Side-chain replacements in a minibinder against an S4 domain protein

The target was an RNA-binding S4 domain-containing protein from Sphingomonadaceae: MRIDKLLWFLRLVKTRPLAQTLAEEGHMRLNGRRVERAHQKVVTGDVLTLPTAGGVRVIEILSLPERRGPAPEAQACYRVLDAGADVPIAAANRNEAF

The starting binder had 72 residues: SEERRRQARRILAQLDPYYRDQIERVRRRHAAAAGGGPPPPPPEEEEEEEIRAILRNYRRSRRRVLRRYLAQ

Folding the sequences together gives this model.
């Protein structure tokens, strides 16, 4: 499944253009390799590292969603391996655009 | 437990190259500016501040993973 559609179906990004930007600008990693294309194929068992406003998030894909369903359906498709807690980066708040 | 250690190694194997890539992006951007750059200075102090911020976030993430998955 294309990574840009996957992120949007999983509700991990707010819009599909943002998912395309994250992929094309190399802000994500898949199984330890940098993602460079919005059409990067993702399969079950893959591990994805992506930026969020609070920090980086590492997730494992458990199943591929067939649609953009409600949040509980999306959340059942992946497992969070690590997520940023509160990050006191007020001094580093420089408008990184994520 | 051994399963928890395996999990921590799996997560760090994702995070280490992620933050290394972020530092490399900063260095590459500043090297390009320094190489042909007219713009005003001090890019080296800004570069160091950016890298320092990335390293703080990395150390924070690494500590979180080690605390969560590896008992001391």
């Amino acid at each position: 499944m294309r990574i840009d559609k996957l992120l949007w179906f999983l509700r991990l990004v707010k819009t599909r253009p943002l998912a395309q930007t994250l992929a094309e600008e190399g802000h994500m990693r898949l199984n330890g390799r940098r993602v460079e294309r919005a059409h990067q194929k993702v399969v079950t068992g893959d591990v994805l590292t992506l930026p969020t406003a609070g920090g980086v998030r590492v997730i494992e894909i458990l199943s591929l969603p067939e649609r953009r369903g409600p949040a509980p359906e999306a959340q059942a498709c992946y497992r969070v391996l690590d997520a940023g807690a509160d990050v006191p980066i007020a001094a580093a708040n420089r408008n990184e655009a994520f | 437990s051994e399963e928890r250690r395996r999990q921590a190694r799996r997560i760090l194997a994702q995070l280490d190259p992620y933050y290394r890539d972020q530092i490399e992006r900063v260095r590459r951007r500043h090297a390009a500016a320094a190489g042909g750059g007219p713009p005003p200075p001090p890019p080296e102090e800004e570069e160091e501040e950016e890298i320092r911020a990335i390293l703080r976030n990395y150390r924070r993430s690494r500590r979180r993973v080690l605390r969560r998955y590896l008992a001391q």

The site centred on the target's strand residues V47, T49, V56 and V58. Beside them lay a stretch carrying H27, R29 and R34, and a loop containing L81, D82 and A83. The binder's first helix lay across the strands and reached both arginines, while its second helix met the L81 loop.

Every structure and binding outcome described here was computed, and none was measured. Each mutant was built on the best design so far, the incumbent, and compared with it.

1. The first mutant changed E to R at position 50, in the binder's second helix, where the glutamate had no stable contact with the target. Predicted binding was unchanged. The arginine found no partner either, which probably explains why reversing the charge mattered so little. The starting design remained the incumbent.

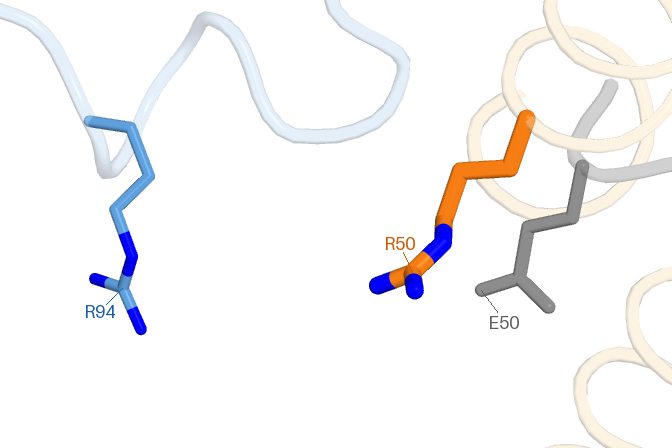
E to R at position 50 near target R94, with the old side chain in gray, the new one in orange and target residues in blue. Only one of the repeated predictions is pictured each time, with dashes for its possible hydrogen bonds; only those that persist from model to model count as bonds in the text.

2. In the first helix, Y18 rested against target T49 and V56, and the replacement was Y to F at position 18. This mutant scored below the incumbent and was dropped. It could not be placed reliably on the target, so a role for the missing hydroxyl was only a guess.

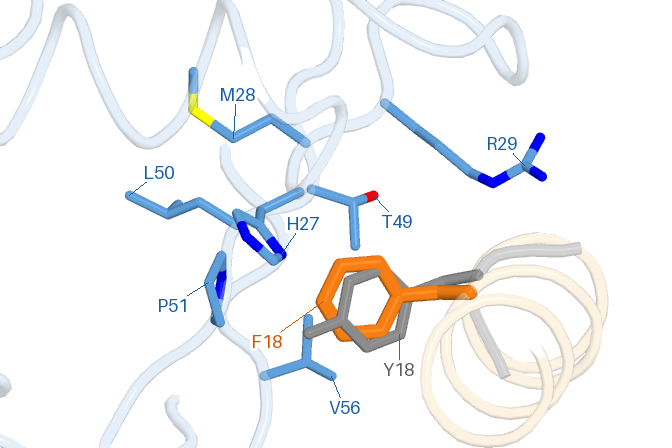
Y to F at position 18, with target H27, R29, T49, P51 and V56.

3. Next came L to F at position 15, where the leucine sat against target V56 and V58. Predicted affinity was lower, and leucine stayed. No dependable binding arrangement emerged. The larger ring may have been hard to accommodate in this particular version of the interface.

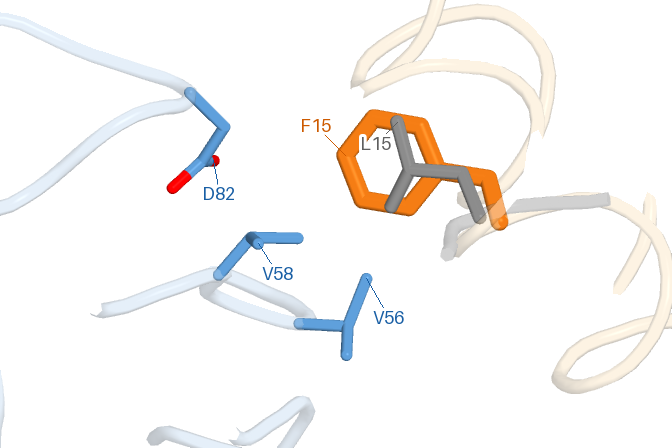
L to F at position 15, with target V56, V58 and D82.

4. Binder P17, in the first helix, leaned on target R29. Changing P to D at position 17 was predicted to impair binding severely. An aspartate might have been expected to pair with that arginine, but the model gave no trustworthy complex, and proline was kept.

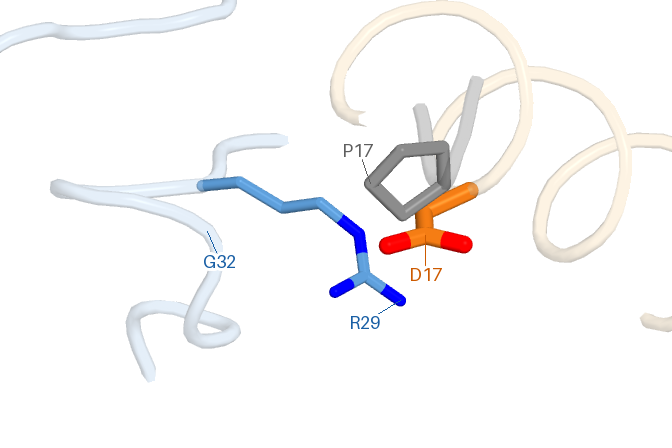
P to D at position 17, with target R29 and G32.

5. The same contact with target R29 was at stake with P to Q at position 17. Predicted binding was greatly reduced, and the binder's placement was again uncertain. Since a charged and a neutral replacement both fared badly, proline's compact ring or its constraint on the backbone probably mattered.

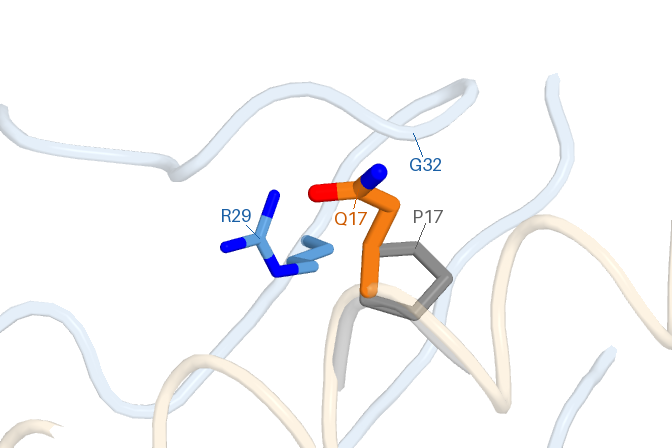
P to Q at position 17, with target R29 and G32.

6. Binder R25 hydrogen-bonded to the backbone of target E25 and G26 and lay against G26, close to the positive charge of target R34. With R to Y at position 25, the mutant scored far above the incumbent and took its place. The tyrosine packed against target E25 and H27. Binder Q22 gained a hydrogen bond to target H27, and binder R60 reached target D86, although binder R20 now approached the like-charged target R29. Binder Q14 lost its bond to the target's G32 backbone, and binder V65 left target D82. The likely benefit was trading a repelled charge for a ring that could lie against the surface.

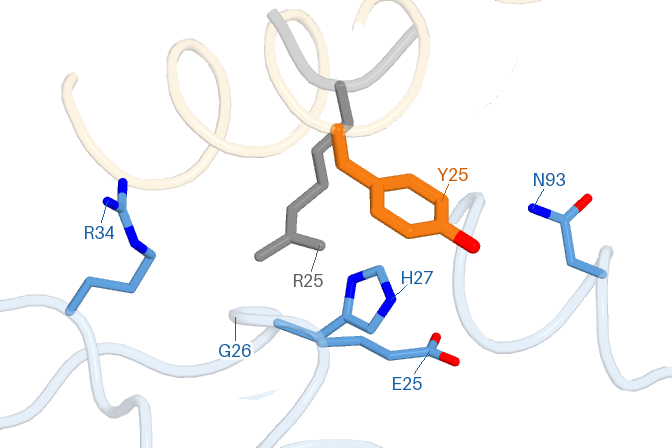
R to Y at position 25, with target E25, G26, H27 and R34.

7. Y to F at position 18 was tried on the new incumbent, where the tyrosine still touched target T49 and V56. Predicted affinity was much lower, so tyrosine stayed. The phenylalanine kept both contacts and added target L50 and P51, while binder Q14 bonded to target T49. However, binder Q22 lost target H27, and binder R60 lost target D86. The hydroxyl may have helped set the helix's position, something extra nonpolar contact could not replace.

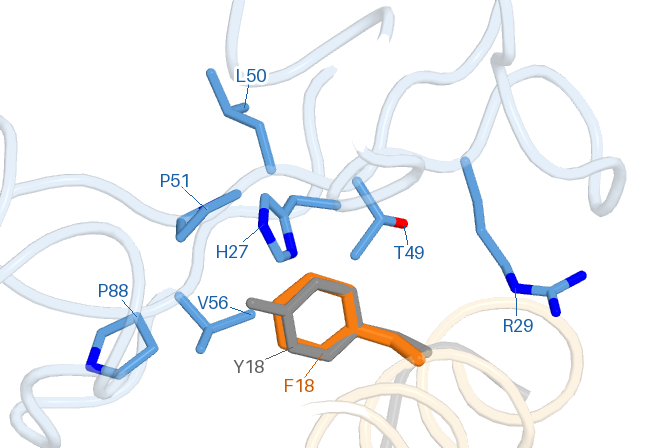
Y to F at position 18, with target H27, T49, L50, P51 and V56.

8. On the second helix, R64 formed a salt bridge with target D82 and a hydrogen bond to the target's A83 backbone. The replacement R to N at position 64 was predicted to impair binding heavily and was discarded. Asparagine made no lasting contact, and binder R60 also came away from target D86. A short, neutral side chain apparently could not hold this loop.

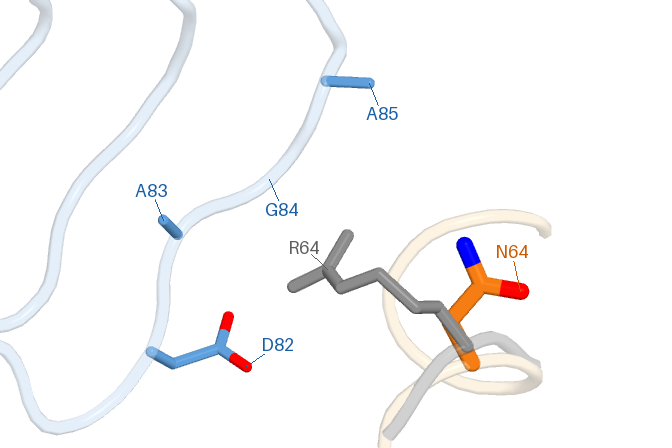
R to N at position 64, with target D82, A83, G84 and A85.

9. R to E at position 64 reversed the charge of the residue that gripped target D82 and A83. This mutant scored far below the incumbent. The glutamate did not engage the target, and the binder shifted. Its I11, Q14 and Y18 gained contacts with target V58, G32 and R29, respectively, while its Y25, I54 and N57 lost target E25, I89 and D86. Losing the salt bridge was the likely cause, perhaps compounded by repulsion from target D82. Arginine was retained.

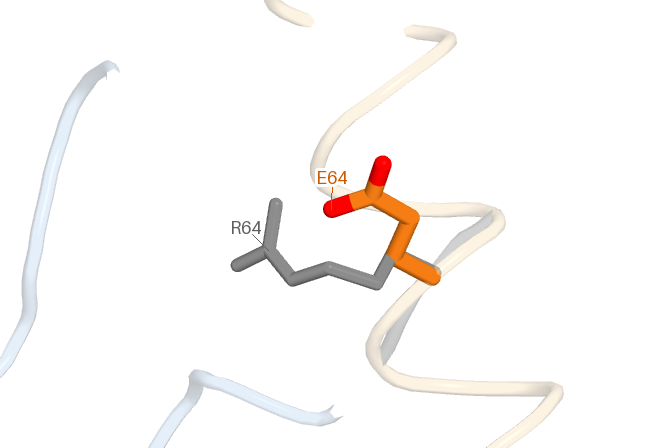
R to E at position 64, with the old binder laid onto the new pose and no target residue near enough to draw.

10. One helical turn further along, binder R68 only grazed target L81 and D82. After R to E at position 68, predicted binding was essentially unchanged, and the incumbent stood. The glutamate sat near the negative charge of target D82 with no evident penalty, suggesting that this position was peripheral in that design.

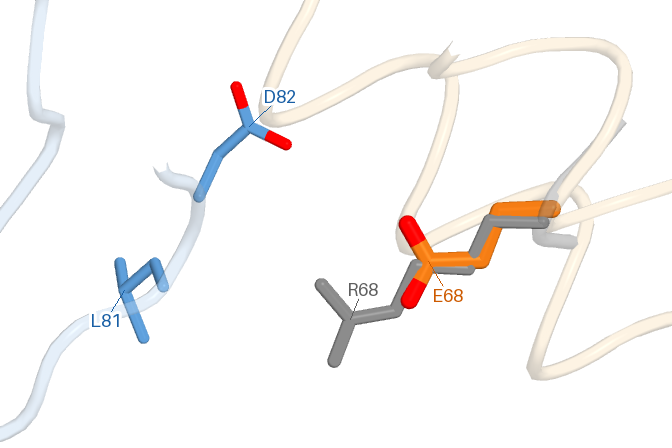
R to E at position 68, with target L81 and D82.

11. The next replacement was Q to R at position 22, where the first-helix glutamine hydrogen-bonded to target H27. Predicted affinity was far lower, and the mutant was set aside. Yet the arginine formed a salt bridge with target D86, bonded to the target's V87 backbone and touched target I89. Binder Q7 also gained target L81, and binder Q14 gained target N31 and G32. Against that, the bond to target H27 disappeared, binder Y25 left target E25, and binder N57 and R60 left target D86. The new contacts seemingly came at the expense of more useful ones.

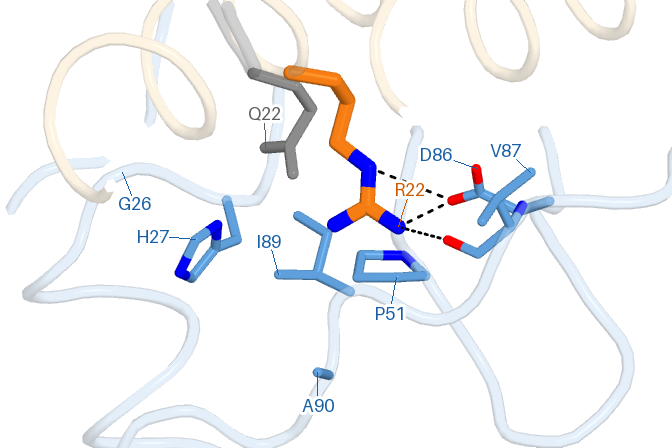
Q to R at position 22, with target H27, D86, V87 and I89.

12. Q to S at position 22 put a smaller polar group in place of the glutamine that bonded to target H27. Predicted binding was sharply reduced, with no reliable placement of the binder. Together with the arginine result, this suggested that glutamine had a suitable length and chemistry for reaching the histidine, and it was kept.

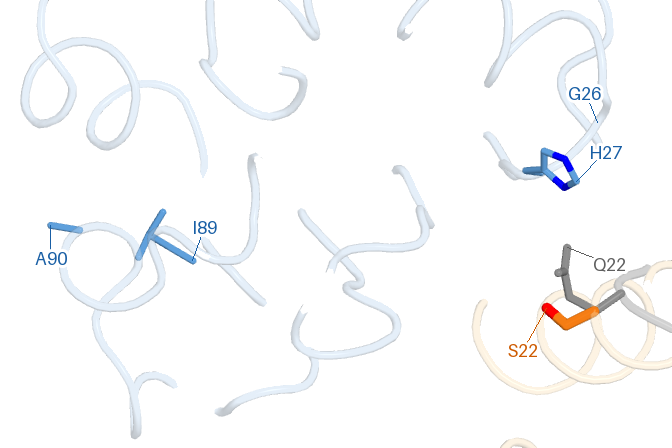
Q to S at position 22, with target G26, H27, I89 and A90.

13. Binder Q14 now lay against target V47 and V58. Changing Q to L at position 14 was predicted to improve binding, and this mutant became the incumbent. The leucine itself only brushed target R29, G32, V47, T49 and V58. Nearby, binder Y18 gained target P51 and binder Y19 gained target V56, while binder R64 moved near the like-charged target R57. Binder E24 lost a salt bridge to target R34, and binder Y25 and I54 lost target E25 and I89. The leucine's light contacts did not explain the gain, though removing a polar amide beside two valines may have let the helix settle better.

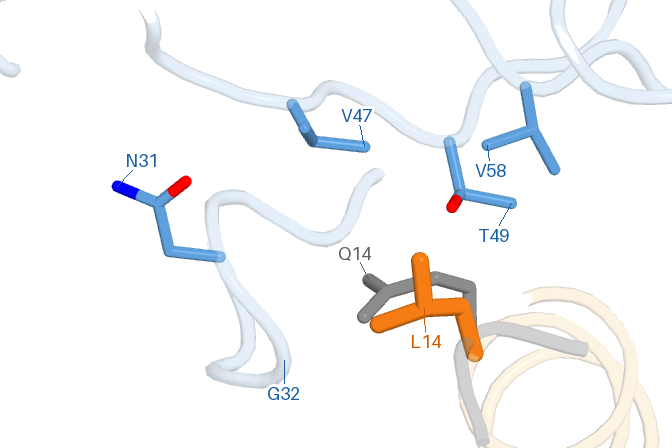
Q to L at position 14, with target G32, V47, T49 and V58.

14. In this incumbent, binder R64 packed against target D82 and A83 and kept its salt bridge to D82, despite the nearby target R57. With R to W at position 64, predicted affinity was much lower, and no convincing complex formed. Tryptophan offered bulk but no charge, and like asparagine and glutamate it could not supply the salt bridge. Arginine stayed.

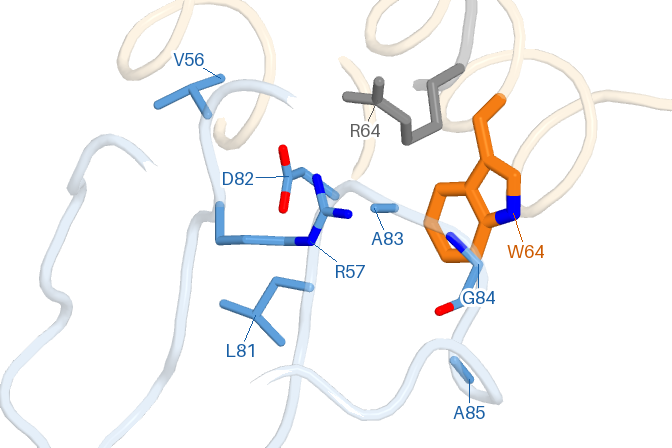
R to W at position 64, with target R57, L81, D82 and A83.

15. Binder D21 formed salt bridges from the first helix to both target R29 and R34. The replacement D to E at position 21 kept the charge and added one methylene. It was predicted to impair binding greatly and was not adopted. The binder's position became uncertain, hinting that pairing with both arginines depended on the shorter side chain.

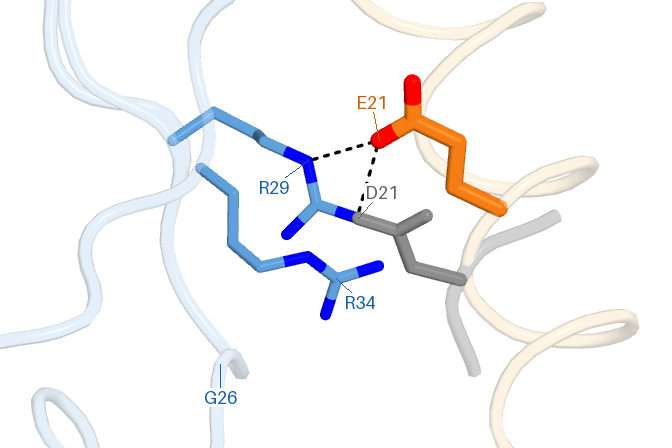
D to E at position 21, with target G26, R29 and R34.

16. The binder's own R29, late in the first helix, had no persistent contact with the target. R to K at position 29 scored about level with the incumbent, which was retained. Lysine also stayed clear of the target, as might be expected for a conservative change outside the interface.

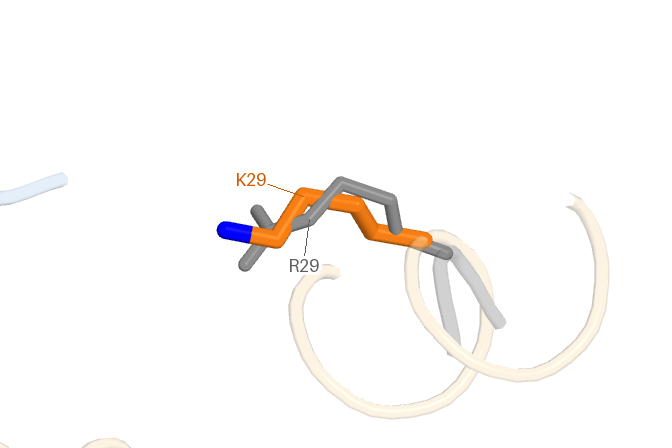
R to K at binder position 29, with no target residue near enough to draw.

17. L to F at position 15 was revisited, with the leucine now resting on target V58. Predicted binding was effectively unchanged, and leucine stayed. The phenylalanine touched target V56, V58 and D82, but binder Y18 lost target P51, so gains and losses may have cancelled. The same replacement had scored below the starting design, which suggested that room for the ring depended on the surrounding interface.

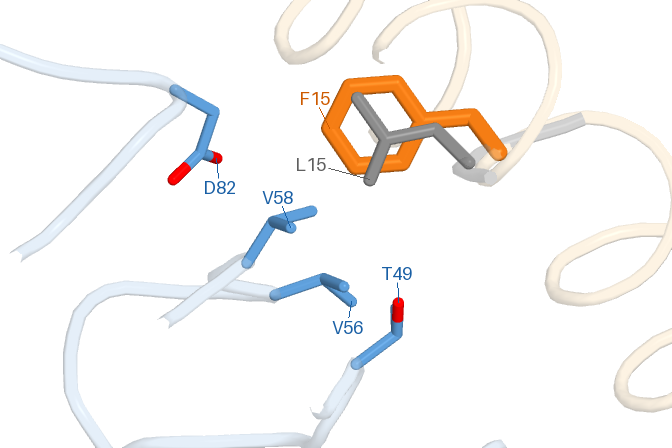
L to F at position 15, with target T49, V56, V58 and D82.

18. E to L at position 47 replaced a second-helix glutamate that had no regular contact with the target. Predicted affinity was about the same, and the replacement was not carried forward. The leucine did not engage the target either, so its nonpolar surface presumably had nothing to contribute.

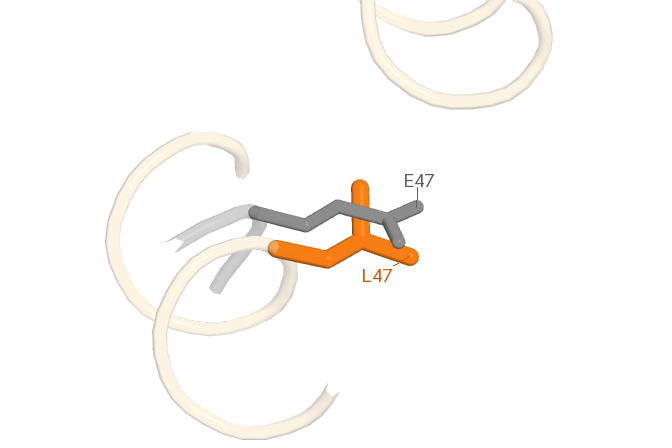
E to L at position 47, with no target residue near enough to draw.

The best design overall was mutant 13, which combined R to Y at position 25 with Q to L at position 14. It scored far above the starting design, and its interface was predicted with confidence. Its sequence was: SEERRRQARRILALLDPYYRDQIEYVRRRHAAAAGGGPPPPPPEEEEEEEIRAILRNYRRSRRRVLRRYLAQ

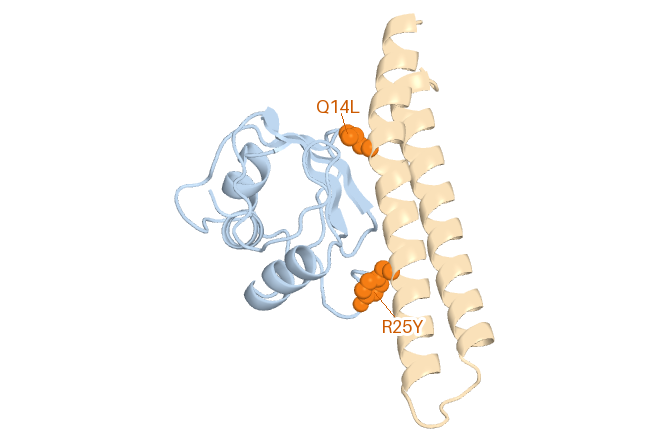
The final complex, with the target in pale blue, the binder in pale orange and the changed side chains at positions 14 and 25 as orange spheres.

For this target, the predictions favored nonpolar and aromatic side chains over the strands. Binder I11 and L15 covered target V58, binder Y19 covered target V56, and leucine was preferred to glutamine at position 14. Position 18 favored tyrosine, which in the final model packed against target R29, T49, P51 and V56 and hydrogen-bonded to the target's H27 backbone.

Around target R29 and R34, the preferred binder residues were proline at 17, the short acidic aspartate at 21, and an uncharged tyrosine at 25 against target H27. Glutamine was favored at 22, although its bond to target H27 was not among the final model's main contacts. At the target's L81 to A83 loop, the predictions favored arginine at binder position 64 to pair with D82, with binder V65, R68 and Y69 adding packing and hydrogen bonds to the target backbone.

The changes to avoid were removing the hydroxyl at 18, replacing the proline at 17, lengthening the acid at 21, using arginine or serine at 22, and giving up the positive charge at 64. The replacements tried at binder positions 29, 47, 50 and 68 made little difference, and additional contacts alone did not reliably raise predicted affinity.